Side-chain substitutions in a minibinder against Arp2/3 complex subunit 5

A tyrosine on a helix, with a methionine and small alanines just beyond it, is the landmark of this site on actin-related protein 2/3 complex subunit 5 from Basidiomycota. Every structure and effect described here comes from a computational model, and none has been confirmed by experiment.

The target sequence is: MSEYAFRKIDIDALDEDVLLPSDLFDPDPRGPDGALADAKRKSTDVRNLVSKGDIAGALNSILTDPPYGDGVDEAKKLTTSALLLILNSTRAAEIPGILKGLGPDQQDHLMAYLYKGMAALGHGQDVSGSVLLTWHEKLTEVAGVGCIVRVMTDRRIL

The 77-residue starting binder is: GKRVYIHSFMSKGRLLALLTFQADKLPTEDEAKEILSPYGNFEIIASKRFKVDGKKIALFLARNLEKNGKPKILQQQ

Predicted structure:
């Protein structure tokens, strides 16, 4: 019997072979309307903070209580779009300092968003693989390889 | 030790993969494609090499040029 120290392949089940989310995940406690209202507020806040150059504030907002639950797809789209805007608007030299200001849960949420962004490449999203890998590199340097493992084994879907 | 993580994504019928290597000797792009070759014909669309606490890490973001690739769970220690 072969044993693996770590196991991960993430199947991105967009439009194919997906177990119903309700079989795997709890609903968002905010409900669909609450999660959407929160996502709209955060999206507006992010645009304002980015325009002022406050990337740390924008990340702190979008990475707090992100929408993992079933039935909140519009909230997920809004928060993903806002997150990608932040990634595209940040100078590489600023990234390490910003990441050190995030809590451990926020660092894991950010890593999950990076993988979501990678899955969206080629779908007309305004982000490049190079930007995503730069953030992945810097986040791994700050948070350690354990962040990768935790996100790999987290079955929740942003 | 040597550790390898593979994330895969199915997007519009194409497999994307992120390979993360932590090892004393990091693979080349050709070696990374070779690791993925049982699963498809991959191109490397981005890569990074860096260190964490003196340990070398390489990232390879790859896209299968063939539609209809199906991912399998892959892990290495």
């Amino acid at each position: 019997m072969s044993e693996y120290a770590f196991r991960k392949i993430d199947i991105d089940a967009l439009d194919e072979d997906v177990l119903l989310p309700s079989d795997l995940f709890d609903p968002d406690p905010r409900g669909p309307d609450g999660a959407l209202a929160d996502a709209k507020r955060k999206s507006t806040d992010v645009r304002n903070l980015v325009s002022k150059g406050d990337i740390a504030g924008a990340l702190n907002s979008i990475l707090t209580d992100p929408p993992y639950g079933d039935g909140v797809d519009e909230a997920k789209k809004l928060t993903t779009s806002a997150l990608l805007l932040i990634l595209n608007s940040t100078r590489a030299a600023e990234i390490p300092g910003i990441l050190k200001g995030l809590g451990p849960d926020q660092q894991d949420h950010l890593m999950a968003y990076l993988y979501k962004g990678m899955a969206a490449l080629g779908h007309g999203q305004d982000v490049s693989g190079s930007v995503l890998l730069t953030w992945h590199e810097k986040l791994t340097e700050v948070a350690g390889v354990g962040c990768i493992v935790r996100v790999m084994t987290d079955r929740r879907i942003l | 030790g040597k550790r390898v993580y593979i994330h895969s994504f199915m997007s519009k019928g194409r497999l994307l993969a992120l390979l993360t290597f932590q090892a004393d000797k990091l693979p080349t792009e050709d070696e990374a494609k070779e690791i993925l070759s049982p699963y498809g014909n991959f191109e490397i669309i981005a890569s990074k090499r860096f260190k964490v606490d003196g340990k070398k890490i390489a990232l390879f973001l790859a896209r299968n040029l063939e539609k209809n690739g199906k991912p399998k769970i892959l892990q290495q220690q």

The starting binder has no reliably modelled position on the target. It serves as the first reference, meaning the best design so far, on which each variant is built and against which it is judged. All substitutions are in the binder.

The substitution p.Lys48Glu appears detrimental to predicted binding. It reverses a charge on the binder's third strand, but neither version docks convincingly, so contacts cannot explain the loss.

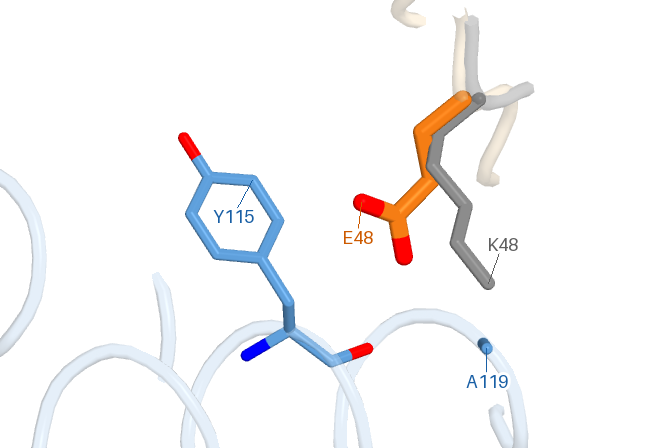
The p.Lys48Glu site near target Tyr115 and Ala119, with the old binder overlaid on the new pose, the old side chain gray, the new one orange and target residues blue. Here and below, any dashes link polar atoms that lie close in one sampled model; the text follows the consensus of the predictions, so the two can differ.

Predicted affinity for the p.Met10Phe/p.Lys48Gly/p.Lys70Met variant goes down. It adds an aromatic ring to the first strand and removes lysines from the third strand and a loop. The placement remains uncertain, leaving the cause unknown.

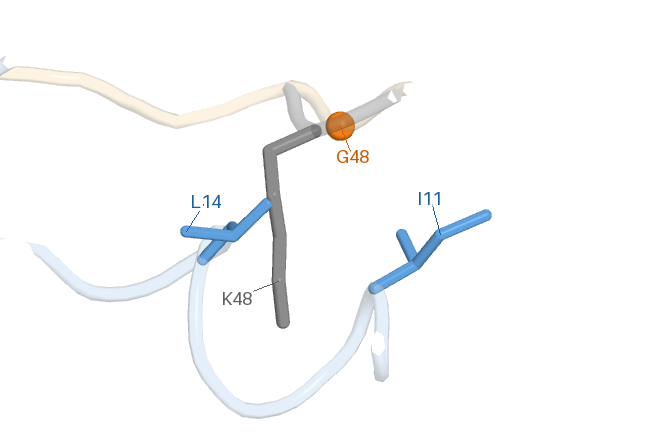
The p.Lys48Gly site near target Ile11 and Leu14, with the old binder overlaid on the new pose.

Introduced into the reference, p.Ser11Asn/p.Lys12Asp produces a gain in modelled binding and is kept. The binder now takes a defined position. Its Asn11, on the first strand, hydrogen-bonds to the backbone of target Ala119 and Leu121, while its loop residue Asp12 grazes target His123. An amide reaches further than a serine hydroxyl and plausibly anchors the binder where the target helix ends, though the two substitutions cannot be separated.

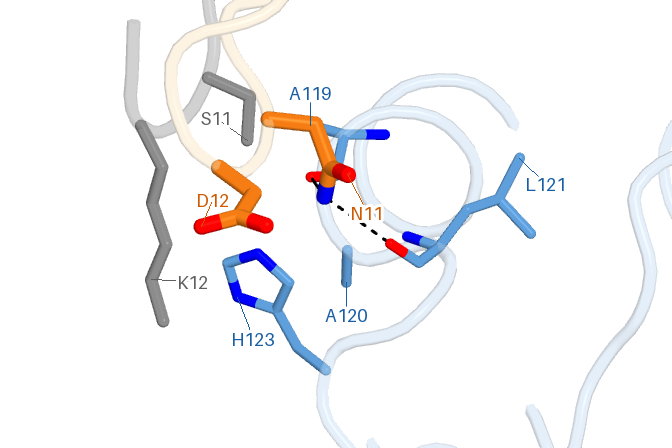
The p.Ser11Asn/p.Lys12Asp sites with target Ala119, Ala120, Leu121 and His123.

Where p.Lys2Ile/p.Phe50Ser is made, expected affinity falls sharply. In the reference, binder Lys2 hydrogen-bonds to the backbone of target Glu3, and binder Phe50, on the third strand, lies against target Glu137 and Thr140. The variant no longer docks reliably. Serine cannot cover a helix surface as a ring does, and isoleucine has no polar tip, so either could be responsible.

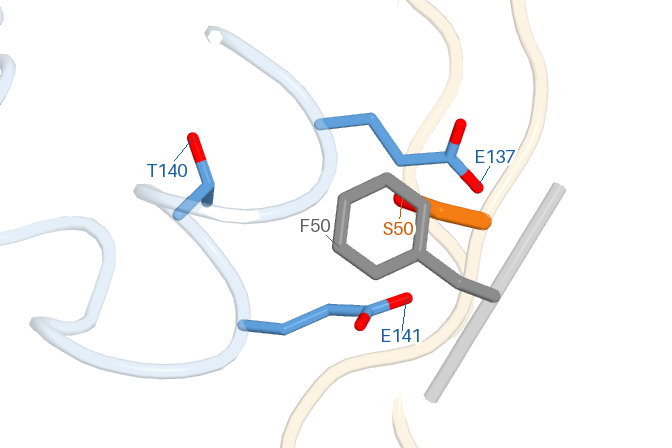
The p.Phe50Ser site with target Glu137, Thr140 and Glu141.

The substitution p.Val52Ala appears beneficial to predicted binding and is carried forward. On the binder's third strand, valine touches target Thr140 and Glu141, whereas alanine touches only Thr140. The binder shifts, and its Asp53 gains a hydrogen bond to the backbone of target Val145. Trimming the branched side chain probably lets the neighbouring loop settle into place.

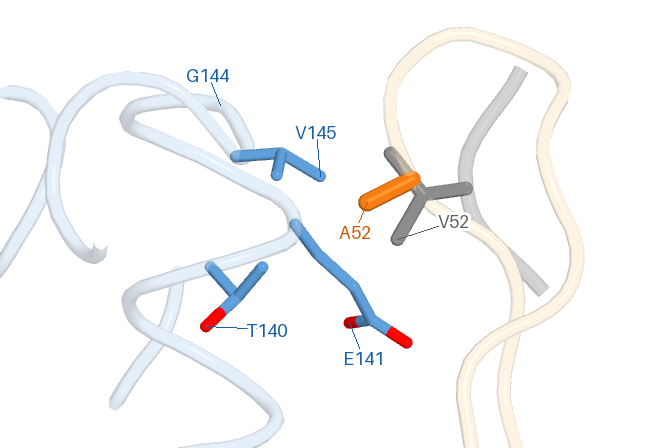
The p.Val52Ala site with target Thr140, Glu141, Gly144 and Val145.

Predicted affinity for the p.Asn11Thr/p.Phe50His/p.Ile73Gln variant goes far down, and the docking becomes uncertain. Binder Asn11, which by now also bonds to target His123, gives way to a shorter, branched residue. Binder Phe50, which covers target Glu137, Thr140 and Glu141, becomes more polar. Binder Ile73 has no consistent contact, making the other two the likelier causes.

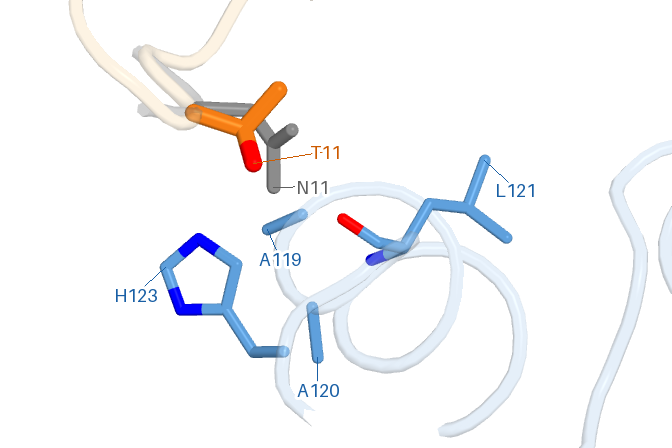
The p.Asn11Thr site with target Ala119, Ala120, Leu121 and His123, the variant overlaid on the earlier pose.

Introduced into the reference, p.His7Lys/p.Thr20Ile produces a large gain in computed binding, and both substitutions stay. On the binder's first strand, Lys7 rests against target Tyr115 and Met152, as histidine did. On its second strand, Ile20 makes full contact with target Ile148, which threonine only skimmed. Replacing a hydroxyl with hydrocarbon should suit this nonpolar patch, but the lysine and an accompanying shift of the binder may also contribute.

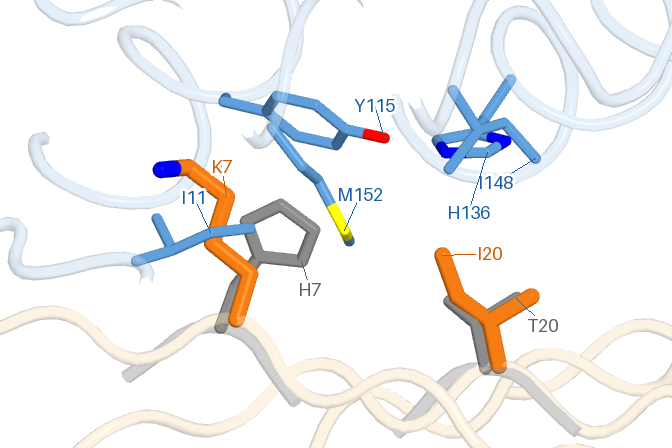
The p.His7Lys/p.Thr20Ile sites with target Tyr115, Ile148 and Met152, alongside Ile11 and His136.

Where p.Leu26Phe/p.Ser47Ala is made, modelled affinity slips. The binder's loop residue Leu26 brushes target Tyr4, and phenylalanine finds no lasting contact. Binder position 47 stays at the fringe of target Leu133 with either side chain. Such marginal changes say little about the cause.

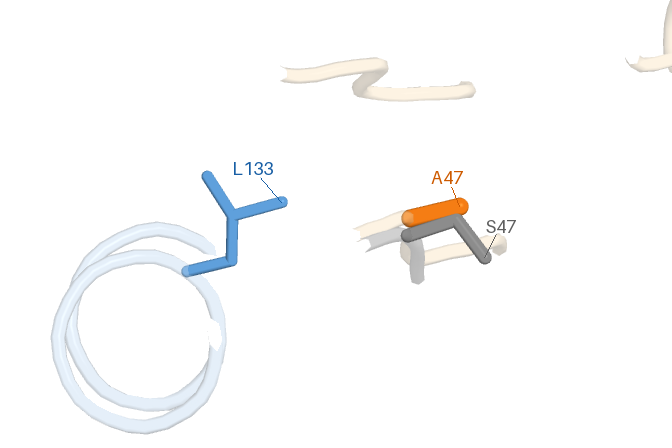
The p.Ser47Ala site with target Leu133.

The combination p.Lys25Glu/p.Lys48Tyr/p.Ile57Val appears highly detrimental to predicted binding. In the reference, binder Lys48 lies along target Leu133, hydrogen-bonds to Thr134 and forms a salt bridge with Glu137. Binder Lys25 and Ile57 only graze target Tyr4 and Val145, respectively. The variant has no dependable pose, and since tyrosine cannot supply the positive charge, position 48 is the leading suspect.

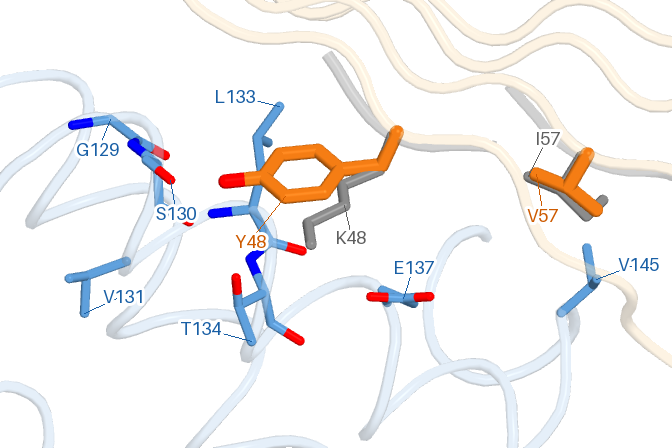
The p.Lys48Tyr/p.Ile57Val sites with target Leu133, Thr134, Glu137 and Val145, the variant overlaid on the earlier pose.

Predicted affinity for the p.Asn11Gln variant stays about the same, so asparagine remains. Glutamine keeps the hydrogen bonds to the backbone of target Ala119 and Leu121, extends them to Met118, and leans on Leu121 and His123. Binder Lys2 also bonds to the backbone of target Glu3. Either amide seems adequate, and the longer one's added contacts may be offset by the cost of ordering a more flexible side chain.

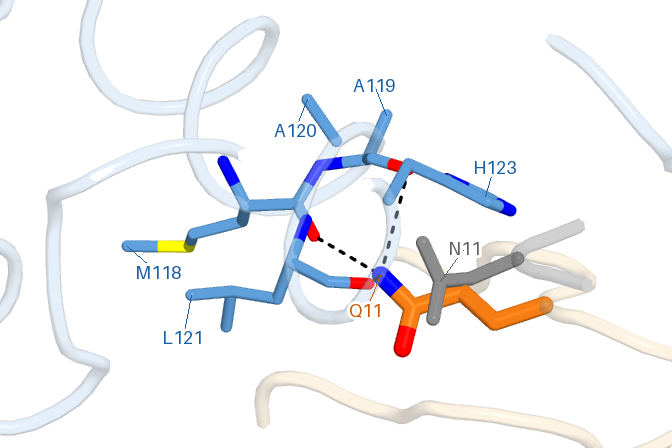
The p.Asn11Gln site with target Met118, Ala119, Ala120, Leu121 and His123.

Introduced into the reference, p.Leu18Tyr/p.Ile20Val produces a large loss in computed binding, along with any reliable docking. Both sit on the binder's second strand, where Leu18 nestles against target Tyr115 and Met118, and Ile20 against target Ile148. Tyrosine may crowd this nonpolar surface, while valine, like the earlier threonine, may be too short to cover it.

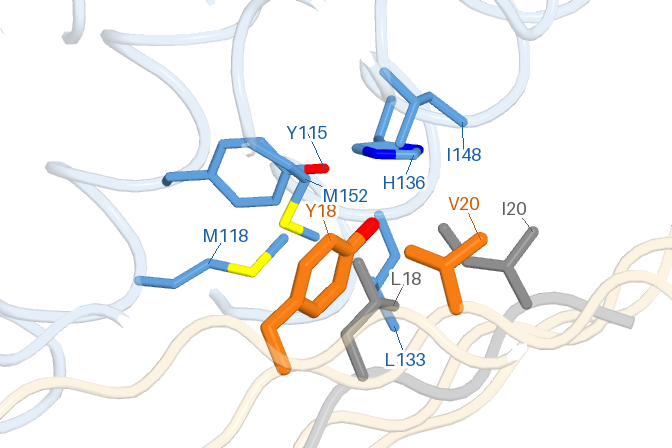
The p.Leu18Tyr/p.Ile20Val sites with target Tyr115, Met118, Leu133, His136, Ile148 and Met152.

Where p.Lys70Gly is made, expected affinity is roughly preserved. Neither residue in this binder loop engages the target consistently, and the reference is unchanged.

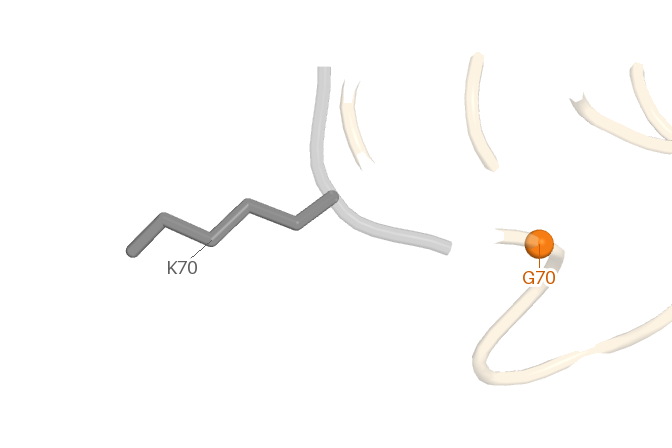
The p.Lys70Gly site, with the old binder overlaid on the new pose and no target residue near enough to draw.

The combination p.Lys48Glu/p.Leu61Phe/p.Lys70Met appears strongly detrimental to predicted binding, and the binder loses its defined position. Glutamate at binder position 48 would face target Glu137, turning attraction into repulsion. On the binder's fourth strand, Leu61 fits against target Met118 and Leu133, where phenylalanine may be too bulky. Position 70, which makes no regular contact, is a less likely cause.

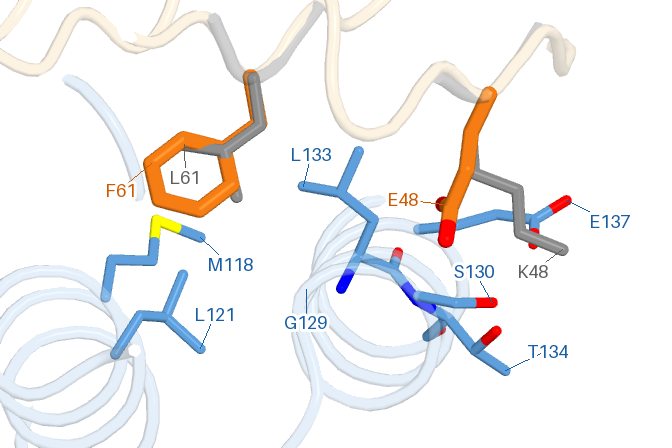
The p.Lys48Glu/p.Leu61Phe sites with target Met118, Leu133, Thr134 and Glu137, the variant overlaid on the earlier pose.

Predicted affinity for the p.Ile45Phe variant stays essentially level, and it is not adopted. The ring, on the binder's third strand, rests on target Leu121, which isoleucine hardly reaches. As the binder shifts, its Ile6 meets target Ile9 and Leu14, but its Lys48 loses the hydrogen bond to target Thr134. The gains and the loss may cancel.

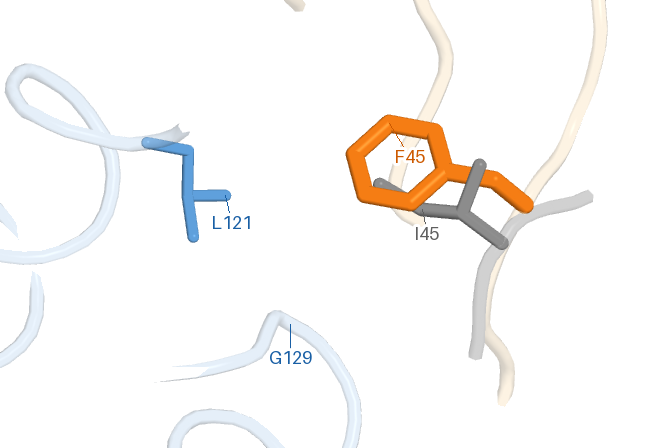
The p.Ile45Phe site with target Leu121 and Gly129.

Introduced into the reference, p.Gln75Gly produces no appreciable change in modelled binding. This position near the binder's C-terminus has no persistent target contact before or after, and glutamine stays.

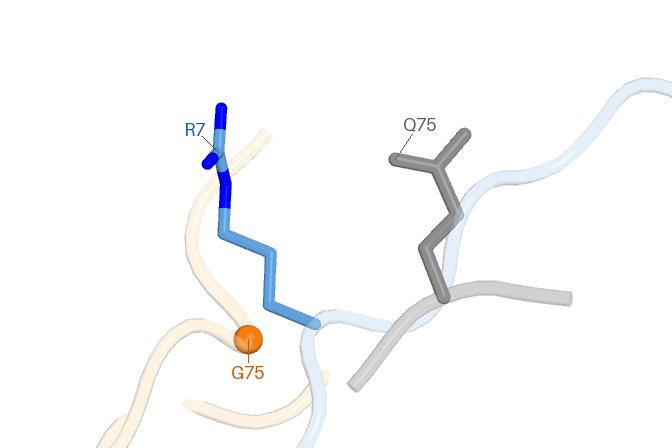
The p.Gln75Gly site near target Arg7, with the old binder overlaid on the new pose.

Where p.Ile6Thr/p.Leu16Ile/p.Lys48Arg is made, predicted affinity climbs, and the variant becomes the reference. Binder Arg48 keeps lysine's contact with target Leu133, hydrogen bond to Thr134 and salt bridge with Glu137, and adds hydrogen bonds to the side chain and backbone of target Ser130. The binder shifts, with its position 6 moving from target Phe6 to Ile9, and its position 16 keeping target Leu121 but releasing Met118. Arginine's broad, charged guanidinium group is an attractive explanation, though its share is not isolated.

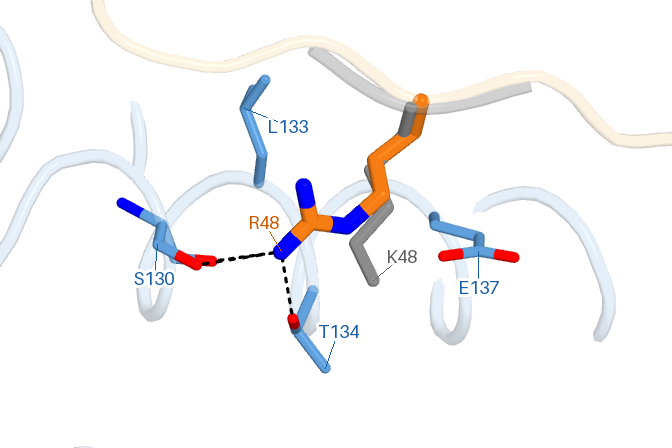
The p.Lys48Arg site with target Ser130, Leu133, Thr134 and Glu137.

This variant is the best overall, with a confidently modelled interface and far better predicted binding than the start. It carries p.Ile6Thr/p.His7Lys/p.Ser11Asn/p.Lys12Asp/p.Leu16Ile/p.Thr20Ile/p.Lys48Arg/p.Val52Ala.

Its sequence is: GKRVYTKSFMNDGRLIALLIFQADKLPTEDEAKEILSPYGNFEIIASRRFKADGKKIALFLARNLEKNGKPKILQQQ

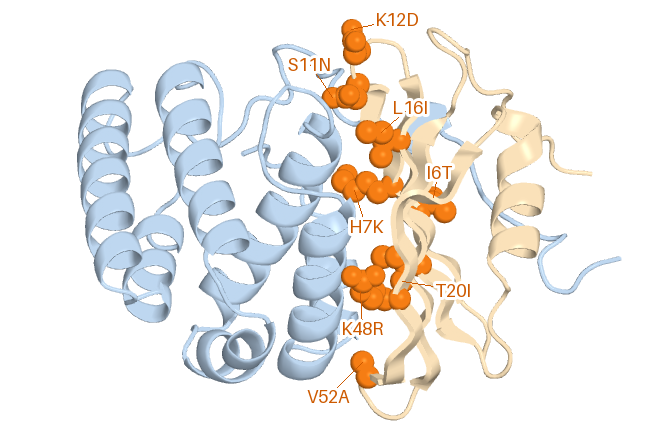
The final complex, with the target pale blue, the binder pale orange and side chains that differ from the start as orange spheres.

The predictions favor a binder whose strands lay nonpolar side chains across the target's helices. Binder Phe9, Leu18 and the hydrocarbon stem of Lys7 meet target Tyr115, binder Ile20 and Tyr5 cover target Ile148 and Val149, respectively, and binder Leu59 and Leu61 meet target Leu133. At the edge, binder Phe21, Pro27 and Ile35 gather around target Tyr4, although these were never varied.

Around that core, the predictions favor an amide at binder position 11 for the backbone of target Ala119 and Leu121, and a long, positive side chain at 48 for target Thr134 and Glu137. They also favor phenylalanine at 50 over target Glu137 and Thr140, and a small residue at 52. Judging mostly from combined substitutions, they disfavor removing or reversing the charge at 48, shortening 11 or 20, making 50 polar, and placing aromatic rings at 18 or 61.